User: The target is a DUF4139 domain-containing protein: MGDKRRIHYGYKIEIENLRDTPQTIFVRDHIPVPRDEQIKVKLEASEPKPSEQSNLNQLEWKMTINANSKQTIKYEFSVEHPRVMDVVGLP

The starting minibinder is: MKILKAEEDEEGSLIFELSNGLKVKISSNKGAKEIRLEENPEDPSTDIEIEIIPADGSPPYRIYI

The two are predicted to dock like this:
């Protein structure tokens, strides 16, 4: 579509546990909820997959990070909107 | 939870260490122009809010840990 714009976002979160005991943590993120039917938001990729994803595009990863170990979350989403639309409130 | 250290590497990634022994590095394909960290002083048991302001002028982004 020549009249649409799609923006791709990619994030990488590396978490290292510096303690000698395992830790269980929650990482939470929000991707946009469309406020107009012409705006489309899609989670393109996530590794690991989120433990939860709500209808309001709240993402949650529940992770256990072993002693002296590291975990990585990498995810991508996209937002598509009409080129003429002045979109406010995107991340 | 409290932030003990925060720094930015040469590529613009935020690196920070938390009082619970976690060390976190956050990177973005948009490149961060500014990263703000906020402890919740009214409830220190709550998550750390991380606000990323992308270099390309895209709207700010928030992550909670």
């Amino acid at each position: 579509m020549g009249d649409k714009r799609r923006i791709h976002y990619g994030y990488k979160i590396e978490i290292e546990n510096l303690r000698d005991t395992p830790q269980t943590i929650f990482v939470r993120d929000h991707i946009p909820v469309p406020r107009d039917e012409q705006i489309k938001v899609k989670l393109e990729a996530s590794e690991p997959k989120p433990s939860e994803q709500s209808n309001l595009n709240q993402l949650e990863w529940k992770m256990t990070i072993n002693a002296n170990s590291k975990q990585t979350i990498k995810y991508e989403f996209s937002v598509e909107h009409p080129r003429v639309m002045d979109v406010v409130g995107l991340p | 939870m409290k932030i003990l250290k925060a720094e930015e590497d040469e590529e613009g990634s935020l690196i920070f260490e938390l009082s619970n022994g976690l060390k976190v590095k956050i990177s973005s394909n948009k490149g961060a122009k500014e990263i703000r960290l906020e402890e919740n002083p009214e409830d220190p048991s709550t998550d750390i809010e991380i606000e990323i302001i992308p270099a390309d002028g895209s709207p700010p982004y928030r992550i909670y840990i």

All structures and effects here are expectations from a prediction model, not measurements, and real binding may differ.

What happens to binding with N to P at position 29? This binder loop residue touches target Y9 and hydrogen-bonds to G10.

Advisor: Very little is predicted to change, so the starting design remains the parent. Proline rests on target G10 but has no NH to donate, and the hydrogen bonds vanish. They appear dispensable.

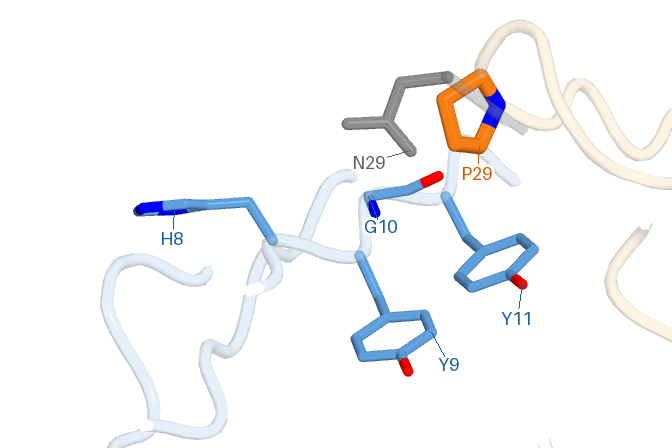
N to P at position 29, old side chain gray and new orange, with target H8, Y9, G10 and Y11 in blue. Throughout, dashed lines are the polar contacts of just the one model drawn; the text follows the consensus of the predictions, so the two can differ.

User: Rate this mutant as positive, negative or null for affinity: D to I at position 47, Y to F at 61 and Y to R at 64. Binder D47 salt-bridges target R28, Y61 hydrogen-bonds to target D29 and Y75, and Y64 pairs with the R28 backbone.

Advisor: Null is the prediction, so the parent stays. The pose shifts, those bonds disappear, and binder F61 meets target P32, V79 and G89 to P91. New nonpolar packing may offset the losses.

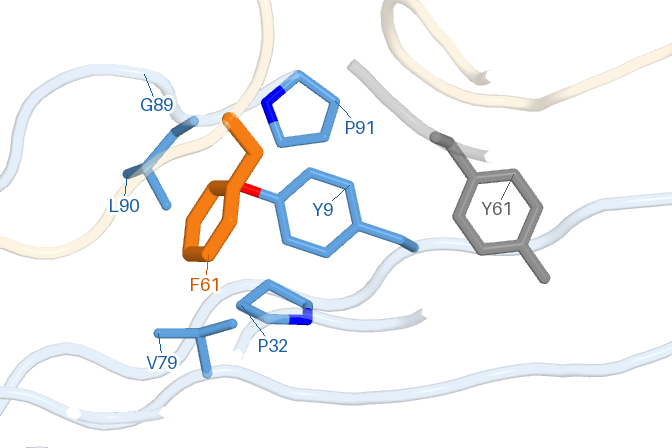
Y to F at position 61, parent overlaid on the new pose, with target P32, V79 and L90.

User: True or false: G to Y at position 21, V to D at 24 and P to Y at 59 weaken binding. Binder G21 pairs with target L18's backbone, V24 touches target I15, and P59 meets target L90 and P91.

Advisor: True, predicted binding is far weaker, and the mutant is dropped. No reliable pose emerges, so contacts cannot explain it. A charge against nonpolar target I15 is one possible cause.

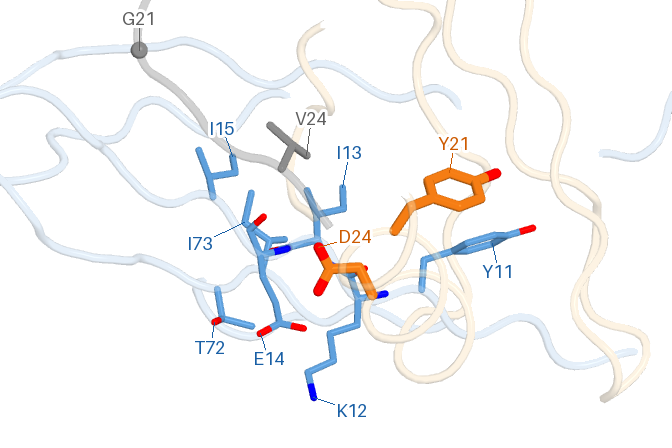
G to Y at position 21 and V to D at 24, overlaid on the parent's pose, with target Y11 to I15.

User: Is G to A at position 21 alone, beside target L18, better, worse or the same as the parent?

Advisor: About the same in the model, so glycine stays. Alanine keeps the backbone bond and touches target L18 and R19, suggesting room for a methyl group.

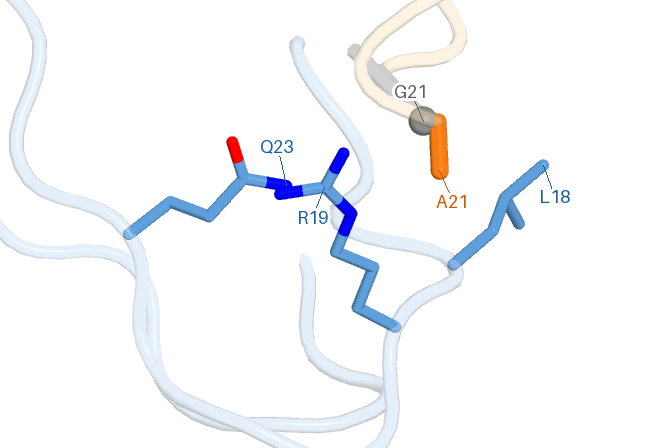
G to A at position 21, with target L18, R19 and Q23.

User: What happens with P to I at position 60? The proline only grazes target L90 and P91.

Advisor: Predicted binding is roughly unchanged, and the parent stands. Isoleucine grazes the same pair, probably burying little extra surface.

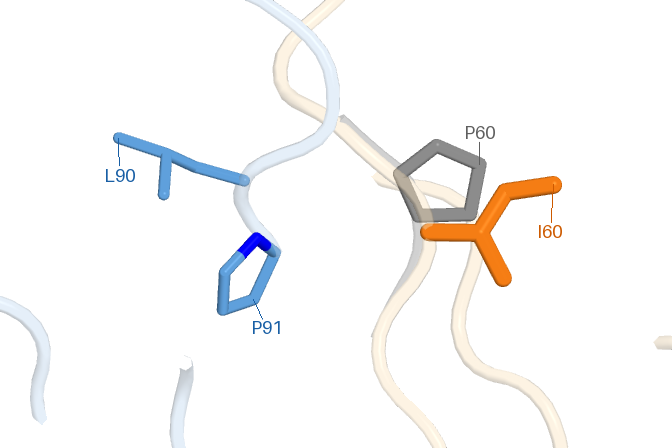
P to I at position 60, with target L90 and P91.

User: Rate E to I at position 17, K to L at 30 and P to R at 59. The old residues touch target L18, Y9, and L90 with P91, respectively.

Advisor: Null for predicted affinity, so none is kept. Binder I17 loses contact, L30 still meets target Y9, and R59 adds a backbone bond to target L90. Gains and losses may cancel.

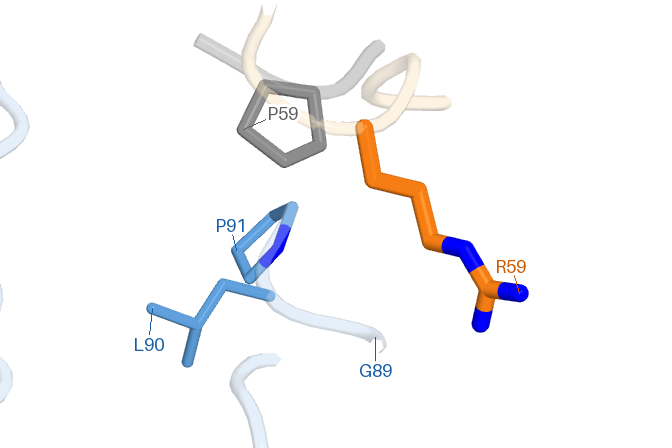
P to R at position 59, with target G89, L90 and P91.

User: True or false: S to H at position 28, a strand site lying against target Y11, weakens binding.

Advisor: False; modelled binding barely shifts, and serine stays. Histidine still touches target Y11, while binder N29 loses its backbone pairing with target G10. The larger ring seems to offer no net benefit.

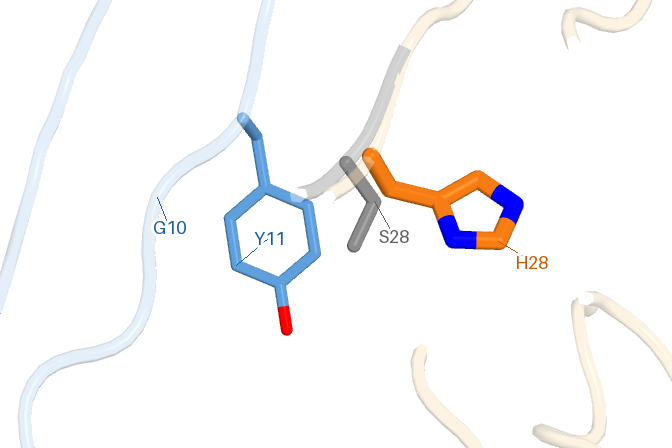
S to H at position 28, with target G10 and Y11.

User: Is I to V at position 52, another strand contact with target Y11, better, worse or the same?

Advisor: Much the same by prediction, so the parent holds. Valine, one carbon shorter, no longer steadily reaches target Y11, apparently a tolerable loss.

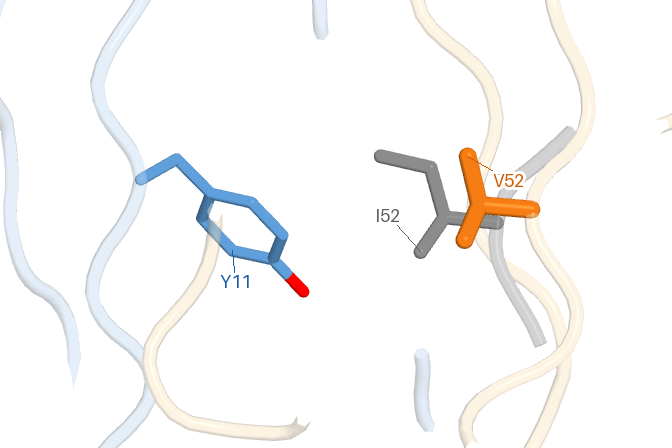
I to V at position 52, with target Y11.

User: What happens with K to M at position 25? The lysine lies against target E14 and pairs with its backbone.

Advisor: Essentially no change is expected, and lysine stays. Methionine preserves both contacts, suggesting that the positive charge matters little here.

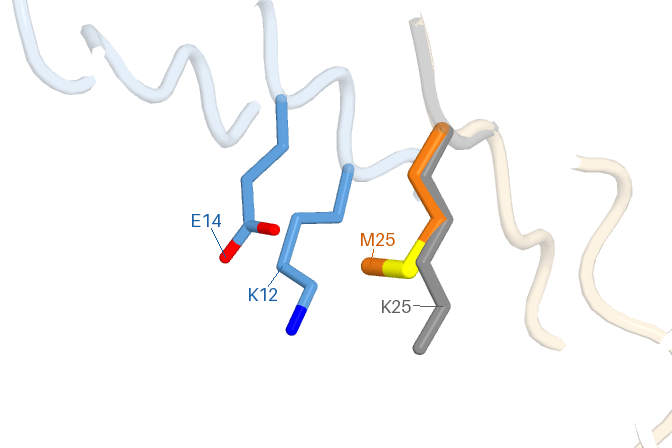
K to M at position 25, with target K12 and E14.

User: Rate K to L at position 23. This lysine pairs with target E16's backbone and leans on target L18.

Advisor: Null, going by the model, so it is not kept. Leucine does both jobs, probably because its hydrocarbon can replace lysine's nonpolar stem.

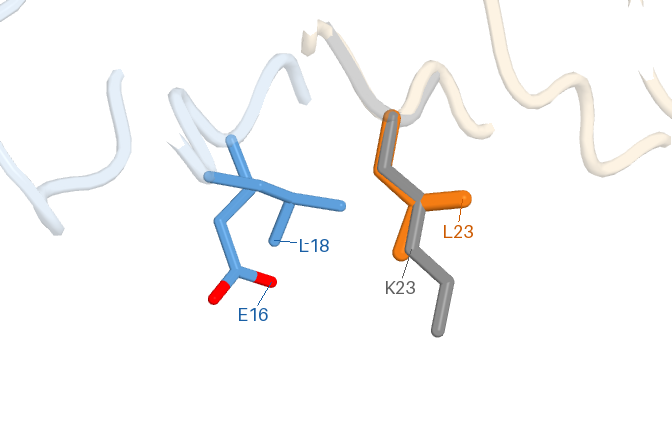
K to L at position 23, with target E16 and L18.

User: True or false: Y to Q at position 61 weakens binding. On the binder's last strand, this tyrosine touches target Y11, F77 and P91 and hydrogen-bonds to D29 and Y75.

Advisor: False, predicted binding strengthens, and this mutant becomes the parent. Glutamine keeps the target Y11 contact and D29 bond and adds a hydrogen bond to target H30's backbone. Binder I63 and I65 gain packing against target D29 and V27. A slimmer amide that both donates and accepts hydrogen bonds may suit this partly polar site better.

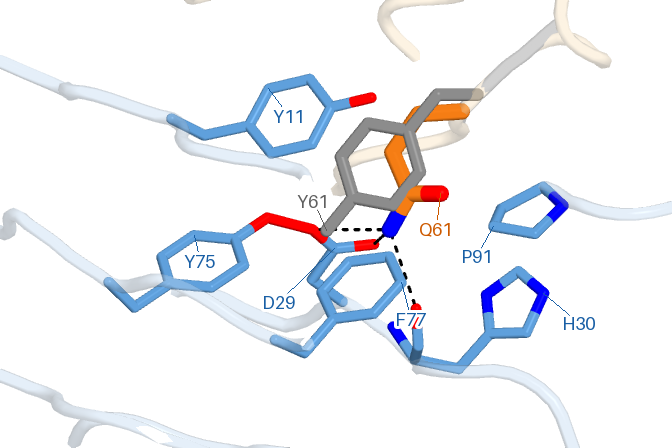
Y to Q at position 61, with target Y11, D29, H30 and Y75.

User: Is S to D at position 27, with P to L at 60 and Y to E at 64, better, worse or the same as this parent? Binder S27 and Y64 pair with the backbones of target K12 and R28, while P60 brushes target P91.

Advisor: Worse, the model predicts, so it is discarded. The pose moves; binder D27 keeps its pairing, but L60 and E64 have no stable contact, and I26 and I52 lose their packing. These losses may add up, though no single substitution can be blamed: the earlier R64 mutant also lost the target R28 pairing without a net cost.

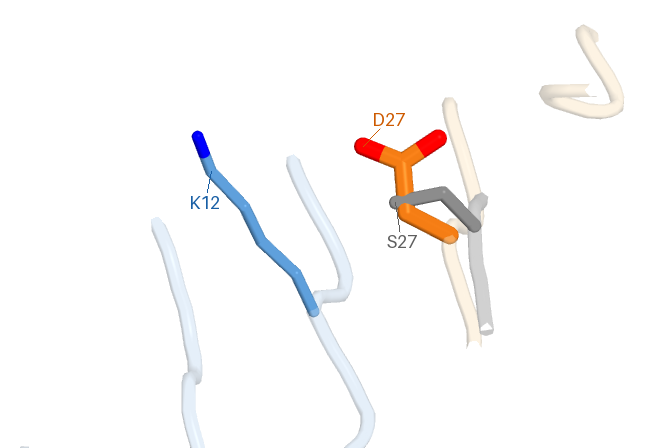
S to D at position 27, with target K12.

User: What happens with E to K at position 38, I to V at 48 and R to K at 62? Of these binder strand residues, only R62 even skims the target, at R28 to H30.

Advisor: Predicted binding improves, and all three enter the parent. Binder K38 and V48 make no lasting target contact, and K62 skims the same stretch, so the contacts leave this gain unexplained.

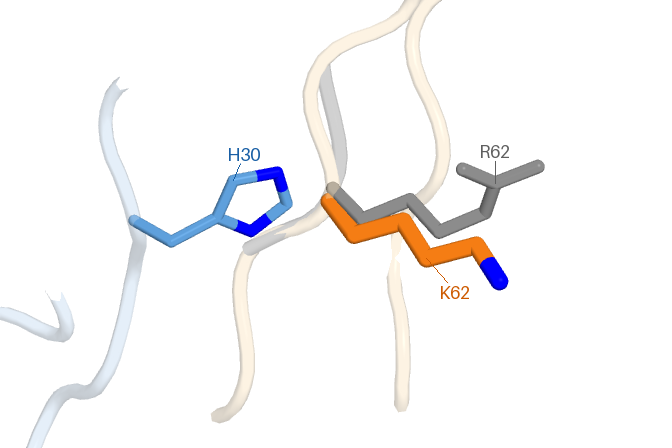
R to K at position 62, with target H30.

User: Rate E to I at position 8, D to S at 47 and I to F at 52. Binder E8 has no stable target contact, D47 salt-bridges target R28, and I52 touches target Y11.

Advisor: Positive for predicted affinity, making this the parent. Binder I8 and S47 lack steady contacts, while F52 lies against target Y11. Binder K30, P59 and K62 gain hydrogen bonds to target H8, Y9 and H30. Aromatic packing may help, though the substitutions are not tested separately.

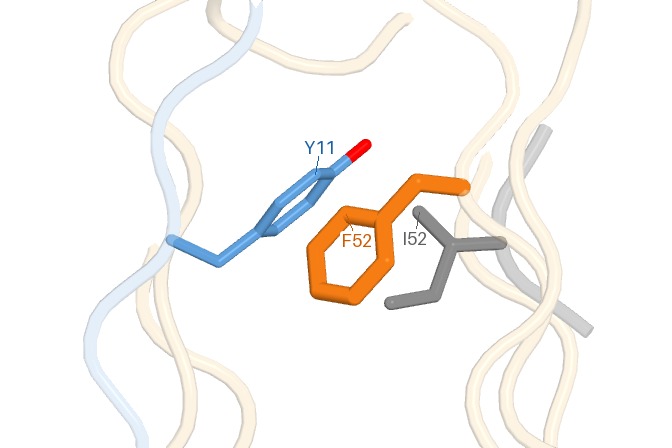
I to F at position 52, with target Y11.

User: True or false: V to Y at position 24, K to N at 25 and I to W at 26 weaken binding. The old side chains meet target I15, E14 and I13, respectively.

Advisor: True, computed binding is far weaker, so the parent stays. Both aromatics still touch their partners, but binder N25 keeps only its backbone bond, L22 leaves target I15, and K62 loses its bond to target H30. Bulky rings may disturb the fit between the paired strands.

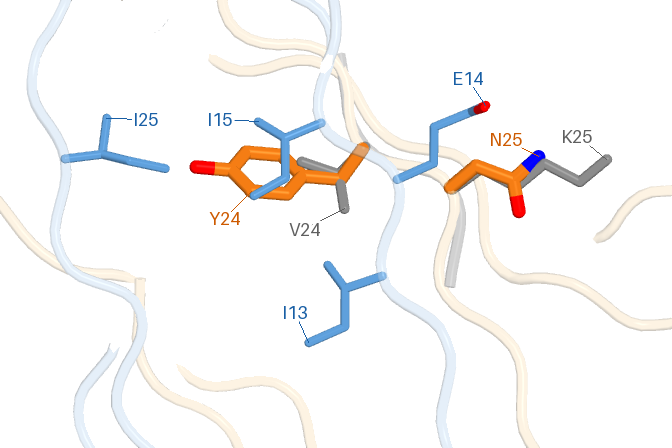
V to Y at position 24 and K to N at 25, with target I13, E14, I15 and I25.

User: Is L to A at position 14, with E to D at 42 and I to H at 63, better, worse or the same? Only binder I63 makes steady contact, with target Y11 and I13.

Advisor: About the same in prediction, so none is kept. Binder A14 and D42 remain off the interface, while H63 keeps target Y11 and trades I13 packing for a hydrogen bond to target D29, perhaps an even exchange.

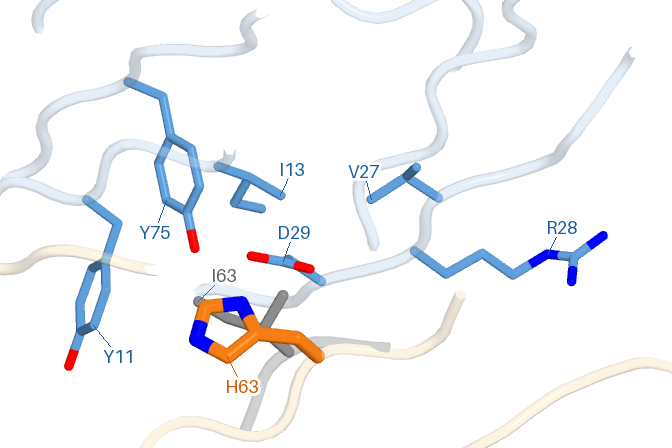
I to H at position 63, with target Y11, I13 and D29.

User: Which design is best overall, and what does this target want?

Advisor: The best, predicted to bind far better than the start, carries I8, K38, S47, V48, F52, Q61 and K62: MKILKAEIDEEGSLIFELSNGLKVKISSNKGAKEIRLKENPEDPSTSVEIEFIPADGSPPQKIYI

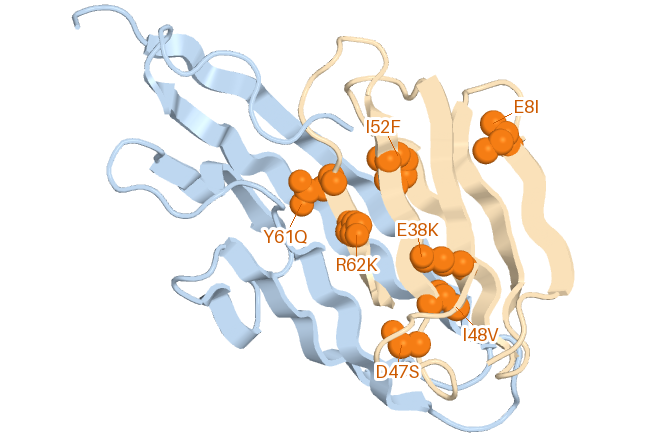
The final complex, target pale blue and binder pale orange, with side chains that differ from the start as orange spheres.

The predictions favor backbone pairing along two stretches: binder 21 to 29 with target L18 to G10, and binder 62 and 64 with target H30 and R28. They favor medium-sized nonpolar side chains at binder 22, 24, 26 and 65, covering target I13, I15 and V27, with isoleucine or histidine at 63. Glutamine at 61, bonding to target D29 and H30, is the only gain traced to a single substitution; phenylalanine at 52 against target Y11 is plausible but shares its credit.

Positive charges at binder 23 and 25 and the salt bridge from 47 seem optional. Judging from combined substitutions, the predictions favor avoiding charge at 24, bulky aromatics at 24 and 26, and possibly acidic residues at 27 and 64.